The binder covers a patch of a PepSY domain-containing protein from Bacillaceae where the end of a helix and the loop that follows it lie beside β-strands. This surface combines hydrophobic side chains, exposed backbone and charged groups of both signs. The binder is a nanobody of 118 residues, and each variant is compared with the best design so far, called the reference. All structures and binding effects described here are inferred by computation, not observed in experiments.

Target sequence: MSKKEEDKIVQRSTQLAKAYFKEKLGYEIIVNKHEFTSRTNGTEIFIYGYEKGDKENKVSATIDYSGDEYKVQMVGIDKKVK

Starting nanobody sequence: QVQLQESGGGLVQPGGSLRLSCAASGSISNILAMGWYRQVPGKERELVATIASDGRTRFADSARGRFTISRGNAKNTVYLQMNNLKPEDTAVYYCWSLRNGRGDGETWGQGTQVTVSS

Numbering runs sequentially along each chain and follows no antibody scheme. In the starting design, binder Y37 and T50 hydrogen-bond to the backbone of the target helix at E23 to L25, while binder W96 rests against target K24 and L25. Binder L32 lies on target V75, and binder G103 pairs its backbone with that of target Q73. Binder R56, R58, R102 and E106 form salt bridges with target D54, E51, E44 and K24, respectively.

Put simply, R56I in CDR2 is predicted to make the binder hold the target less tightly. The arginine pairs with target D54 and lies against target N57, whereas the variant cannot be placed on the target with confidence. Isoleucine is shorter and uncharged, so an uncompensated loss of the salt bridge is a plausible cause.

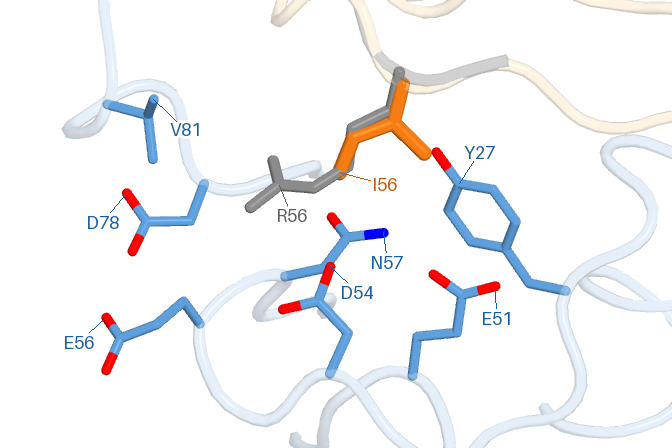
R56I near target D54 and N57, laid onto the earlier pose, with the old side chain in gray, the new one in orange and target residues in blue. Dashes in these pictures mark polar contacts in a single prediction; the text goes by what most predictions agree on, which may be fewer bonds.

For L32G+T50R, in CDR1 and CDR2, modelled binding deteriorates relative to the reference. No reliable complex emerges. Glycine removes the side chain that covers target V75, and arginine puts a long, charged group where threonine fits against target L25. Either could be responsible.

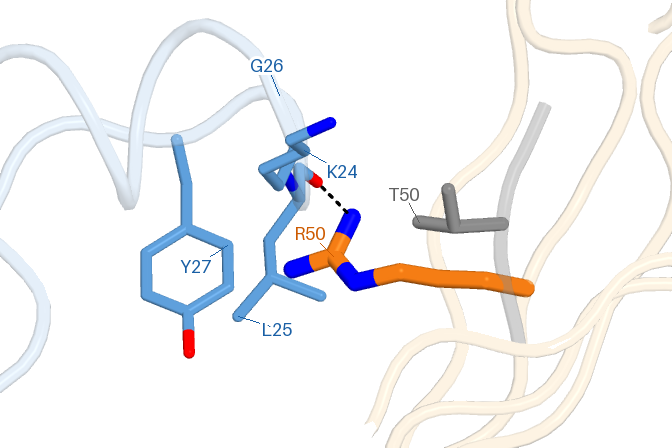
T50R beside target K24, L25, G26 and Y27.

Computationally, the binder carrying A33I+D54W, also in CDR1 and CDR2, binds less favorably than the reference. Binder A33 only grazes target L25, and binder D54 is similarly peripheral to target D78 and K82. Both replacements add bulk that may be hard to accommodate, but the variant's placement is too uncertain to show this.

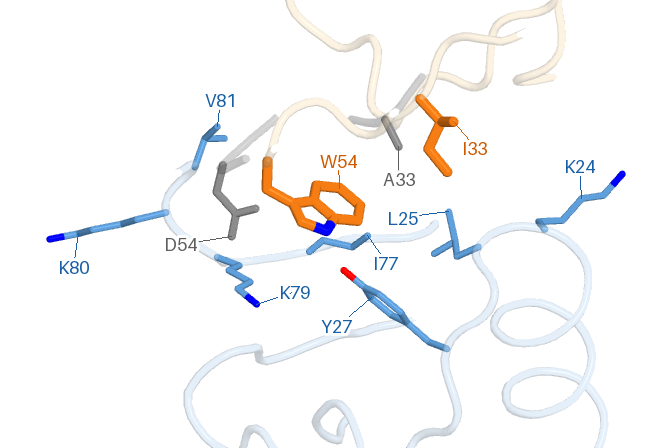
A33I+D54W with target L25, Y27, I77 and K79 to V81.

After S53Y+R56K in CDR2, the expected affinity is on a par with the reference. Tyrosine lies against target I77 and K79, where serine scarcely reaches K79. Lysine trades the arginine's partners, target D54 and N57, for target E51 and Y27. The binder shifts and gains other contacts, but its Y37 and T50 lose their bonds to the helix backbone. Gains and losses may cancel, and the starting design remains the reference.

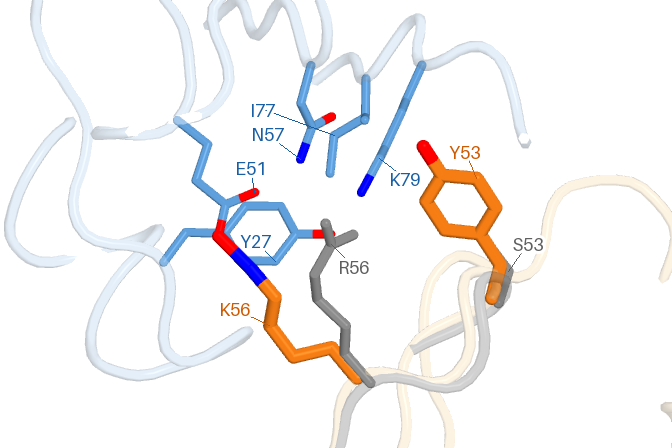
S53Y+R56K near target Y27, E51, I77 and K79, with the old binder laid onto the new pose.

The CDR3 pair G103H+D104V is predicted to tighten binding. Histidine gives up the glycine's backbone bond to target Q73, valine replaces an aspartate with no steady partner, and both only brush target Q73 and M74. In the shifted pose, binder Y37 exchanges its bonds to the backbone of target E23 and K24 for other hydrogen bonds to those residues, and binder R56 meets target Y27. Valine may suit the neighborhood of a methionine better than a carboxylate does, though neither mutation can be credited alone. Both are carried forward.

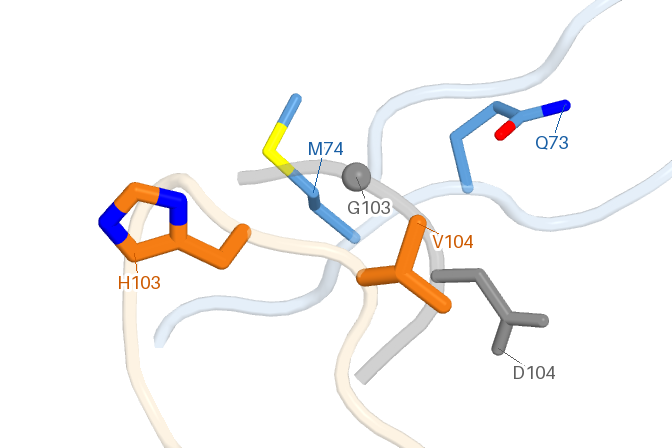
G103H+D104V beside target Q73 and M74, with the old binder laid onto the new pose.

With G101S+H103G in CDR3, computed binding stays about the same. The restored glycine recovers its backbone bond to target Q73, while serine loses the one that binder G101 makes to target V75, and the binder moves again. One backbone bond appears to stand in for the other. The reference is retained.

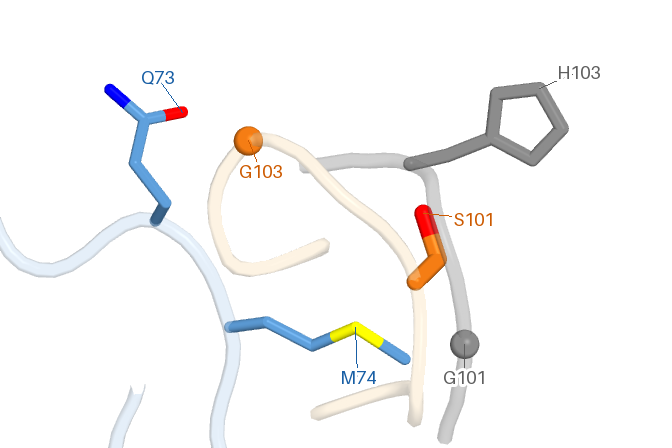
G101S+H103G beside target Q73 and M74, with the old binder laid onto the new pose.

In the calculations, the binder carrying N100L in CDR3 compares very unfavorably with the reference. Asparagine lies along target G76 and I77 and hydrogen-bonds to the backbone of the latter, whereas the variant has no well-defined binding mode. Leucine is similar in size but lacks the amide, which suggests that polarity matters here.

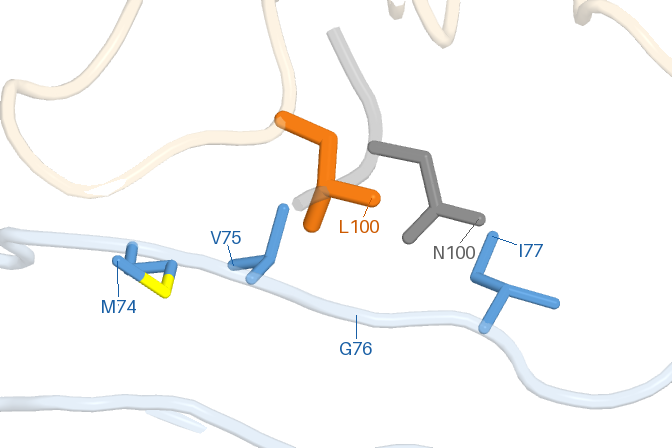
N100L alongside target M74 to I77.

After G105N+E106F in CDR3, a large loss of affinity is expected. Binder E106 forms a salt bridge with target K24 and a hydrogen bond with target Y20, neither of which a phenyl ring can reproduce. Binder G105 hardly contacts target Q73, but replacing it could constrain the loop. The variant has no dependable pose, and the two effects cannot be separated.

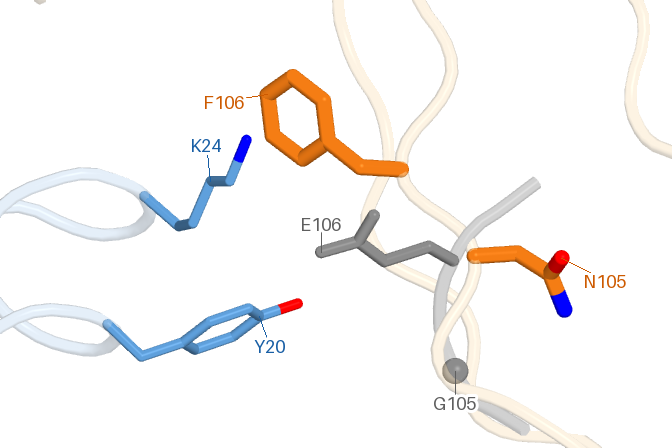
G105N+E106F near target Y20 and K24.

R56V in CDR2 is predicted to make this binder hold the target much less tightly. In the current reference, the arginine rests on target Y27 and pairs with target E51. The variant yields no convincing complex, plausibly because valine has neither the reach nor the charge that this arrangement uses.

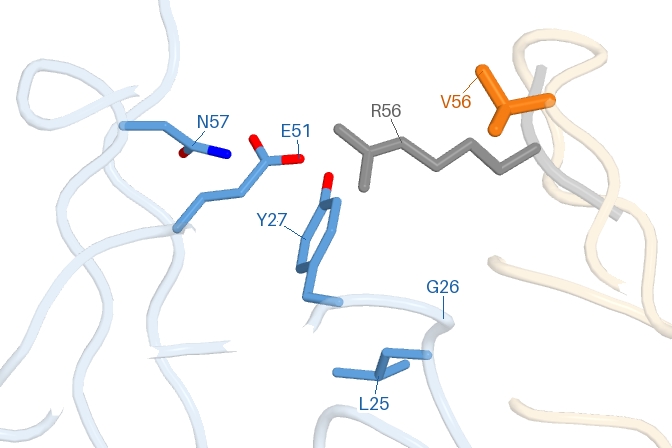
R56V with target Y27, E51 and N57.

For D54G in the binder's CDR2, modelled binding improves greatly. The aspartate lies against target V81, while glycine only skims target K79 and V81. The binder resettles, so that its Y37 and T50 regain their bonds to the helix backbone, although its L32 leaves target I77. Removing the side chain may relieve crowding, free the loop or avoid repulsion from target D78. This variant becomes the reference.

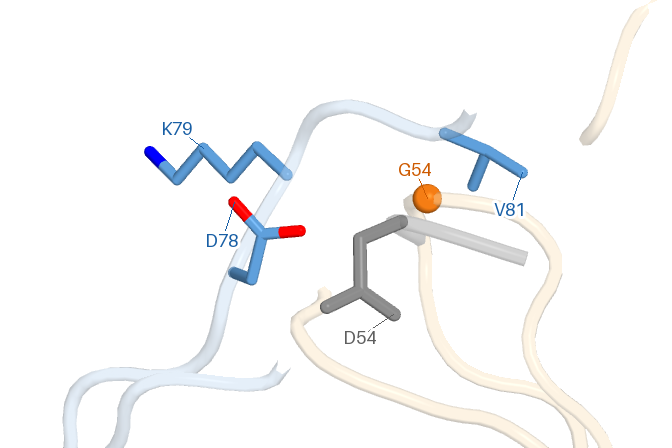
Binder D54G near target D78, K79 and V81, with the old binder laid onto the new pose.

Computationally, the binder carrying R56N binds far less favorably than the new reference. Here the arginine forms salt bridges with target D54 and D78, whereas asparagine makes only glancing contacts. Binder R58 also loses its bridge to target D54. The short, neutral amide seems to surrender these charge pairs with little in return.

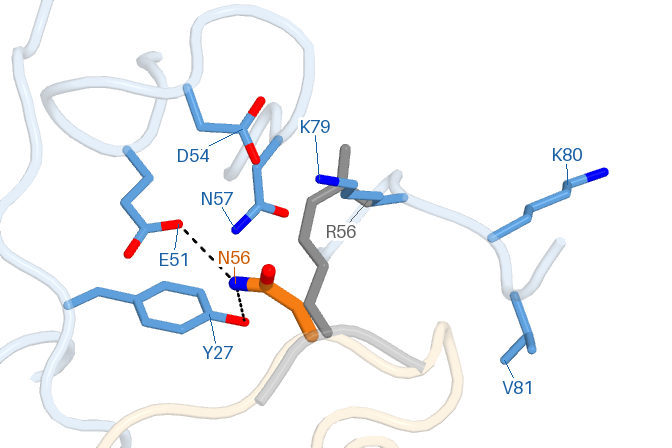
R56N among target Y27, E51, D54 and N57.

After G101S alone, predicted affinity falls far below that of the reference. Glycine and serine are both marginal to target M74, so their own contacts do not explain the result. Nearby, binder N100 and H103 lose their packing against target M74 and Q73. Serine may disturb this conformation of CDR3, even though it is tolerated alongside H103G in the earlier background.

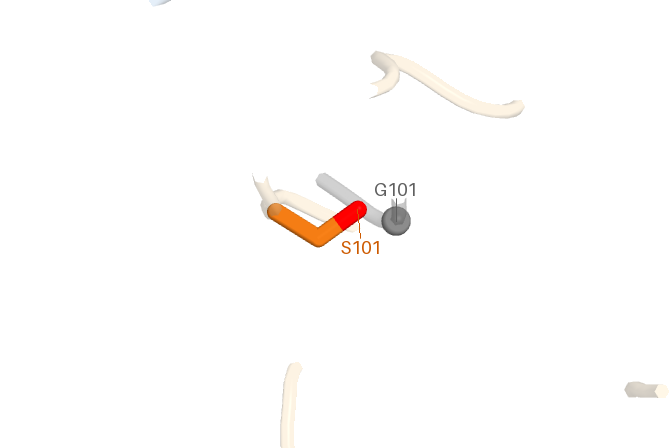
A close view of G101S in the binder.

Put simply, V104A in CDR3 is expected to loosen the binder's grip. In this reference, valine covers target V72, Q73 and M74 and shares a backbone hydrogen bond with Q73. Alanine keeps the bond but loses the packing, and binder N100 and H103 also lose contacts. The branched side chain therefore appears to help seat the loop on the strand.

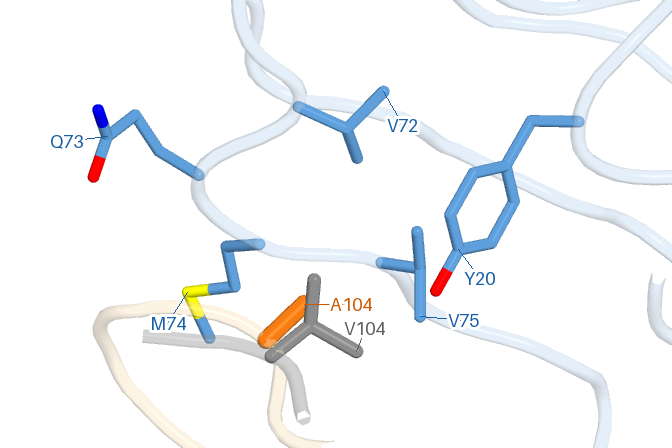
V104A against target Y20 and V72 to V75.

With R56V+E106D, in CDR2 and CDR3, computed binding improves. Valine abandons the salt bridges to target D54 and D78 and rests against target K79. Aspartate keeps the bridge to target K24 without the glutamate's packing. Binder G54 gains a backbone bond to target V81, and framework L47 meets target L25 as binder L98 leaves it. The contrast with R56V alone could reflect the glycine now at binder position 54, the accompanying E106D, or both. The pair enters the reference.

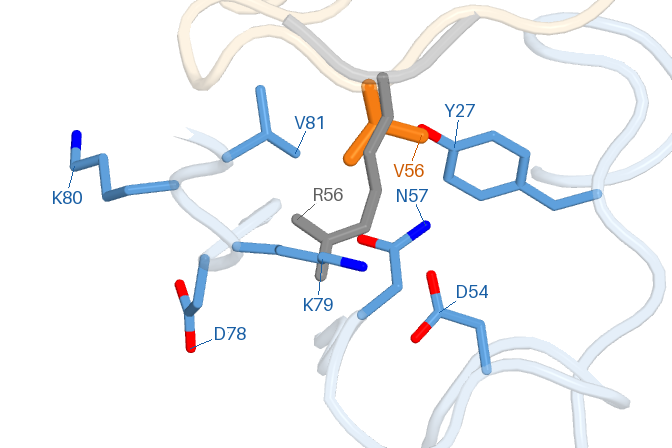
R56V with target D54, D78, K79 and V81.

As modelled, the binder carrying T50W+G55L in CDR2 compares very poorly with the reference. Tryptophan preserves the threonine's contacts with target L25 and adds target Y27 and I77, while leucine loses the glycine's faint contact with target V81. Backbone-directed bonds from binder Y37 to target E23 and from binder G54 to target V81 disappear. The added bulk may thus buy local packing at the expense of the surrounding fit.

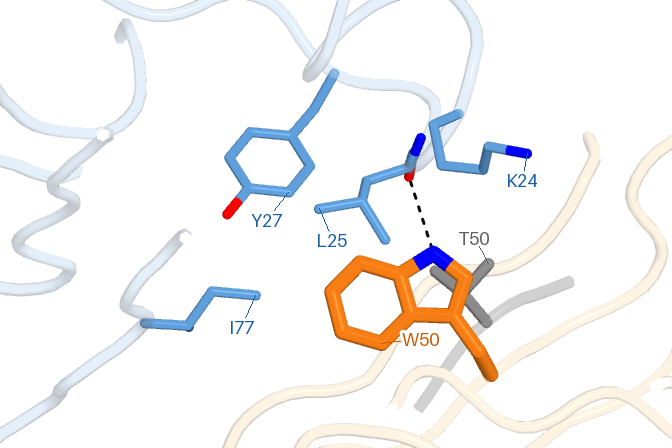
T50W beside target K24, L25, Y27 and I77.

After R58S+L98Y, in CDR2 and CDR3, the expected affinity drops sharply. Serine cannot replace an arginine that lies on target Y27 and pairs with target E51 and D54. Tyrosine enlarges a residue that sits just within reach of target Y20 and V75. No trustworthy pose results, and either lost charge or crowding could contribute.

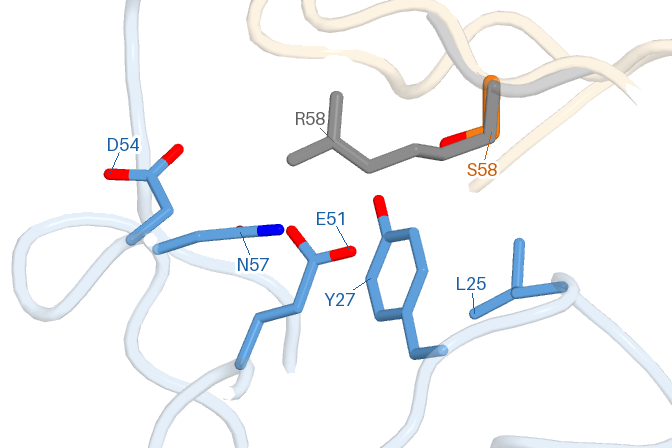
R58S near target Y27, E51 and D54, with the variant laid onto the earlier pose.

V56I+D106E is predicted to weaken binding greatly. Each mutation adds only a carbon, one at the contact with target K79 and the other at the salt bridge to target K24, yet the binder's position becomes uncertain. Glutamate makes that bridge in earlier references, so the contacts offer no simple explanation.

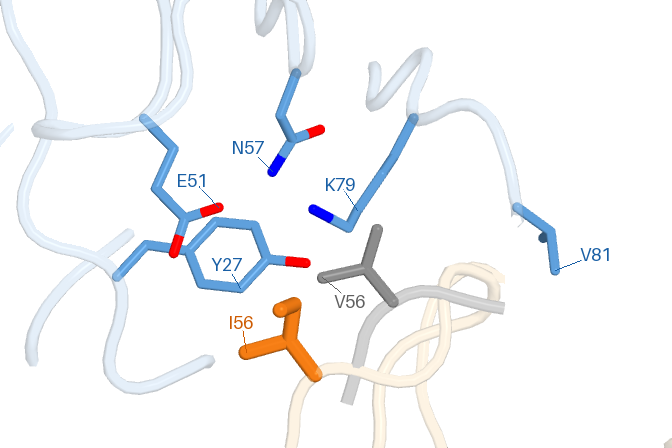
V56I with target Y27, N57, K79 and V81.

For N100M in CDR3, modelled binding deteriorates severely. Asparagine now lies against target M74 and hydrogen-bonds to the backbone of target V75, while the variant cannot be reliably positioned. As with leucine, a hydrophobic side chain seems a poor substitute for an amide facing exposed backbone.

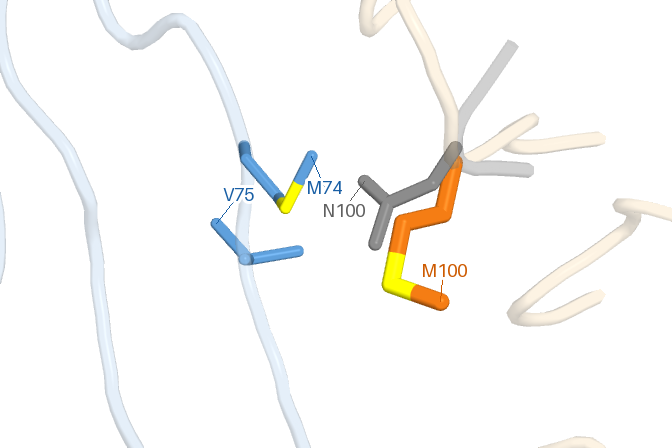
N100M beside target M74 and V75.

Computationally, the binder carrying A52L+V56I in CDR2 binds far less favorably than the reference. Binder A52 lightly touches target Y27 and I77, and binder V56 rests on target K79. Enlarging both may overfill the space beneath the loop, although no credible pose is available to confirm this or to apportion the effect.

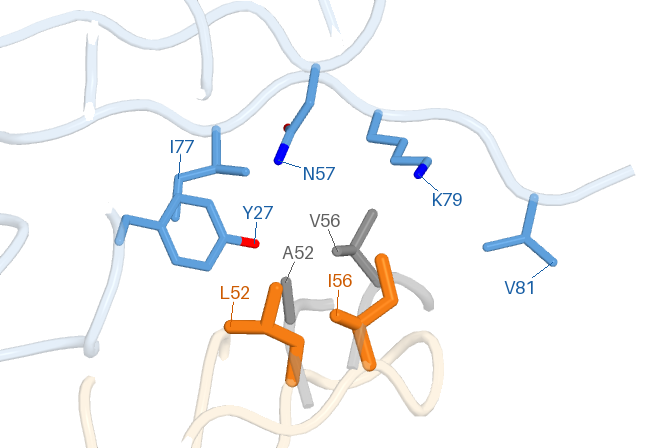
A52L+V56I near target Y27, I77 and K79.

The best design overall is the reference established by R56V+E106D. It carries D54G+R56V+G103H+D104V+E106D, has a confidently modelled interface and is predicted to bind far better than the starting nanobody.

Final sequence: QVQLQESGGGLVQPGGSLRLSCAASGSISNILAMGWYRQVPGKERELVATIASGGVTRFADSARGRFTISRGNAKNTVYLQMNNLKPEDTAVYYCWSLRNGRHVGDTWGQGTQVTVSS

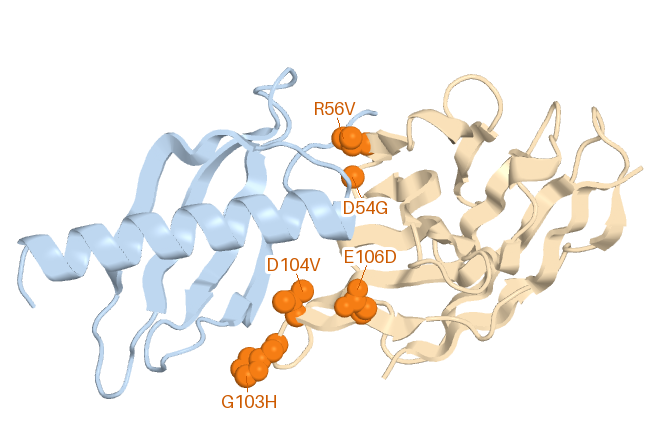
The whole final complex, with the target in pale blue, the binder in pale orange and side chains that differ from the start as orange spheres.

The predictions favor a binder that engages both the end of the target helix and the neighboring strand. At the helix, binder Y37 and T50 provide hydroxyl-bearing side chains that suit the exposed backbone of target E23 to L25, while binder L47, T50 and W96 surround target L25. An acidic residue at binder position 106, aspartate in the best design, complements target K24, and binder R58 supplies positive charge to target E51 and D54. Along the strand from target V72 to V75, the favored binder residues are an amide at 100, glycine at 101 and a branched hydrophobic side chain at 104, with H103 bonding to target Q73 and L32 covering target V75.

Beside the target loop from K79 to V81, the predictions prefer a compact CDR2 with glycine at 54. Valine at binder position 56 is favored only in the company of binder G54 and D106, and in the other settings tried, removing that positive charge lowers predicted affinity. The changes to avoid are hydrophobic replacements of binder N100, truncation of binder V104 and, on the less direct evidence of paired mutations, loss of charge at binder positions 58 or 106 and added bulk at 50, 52, 54 or 55.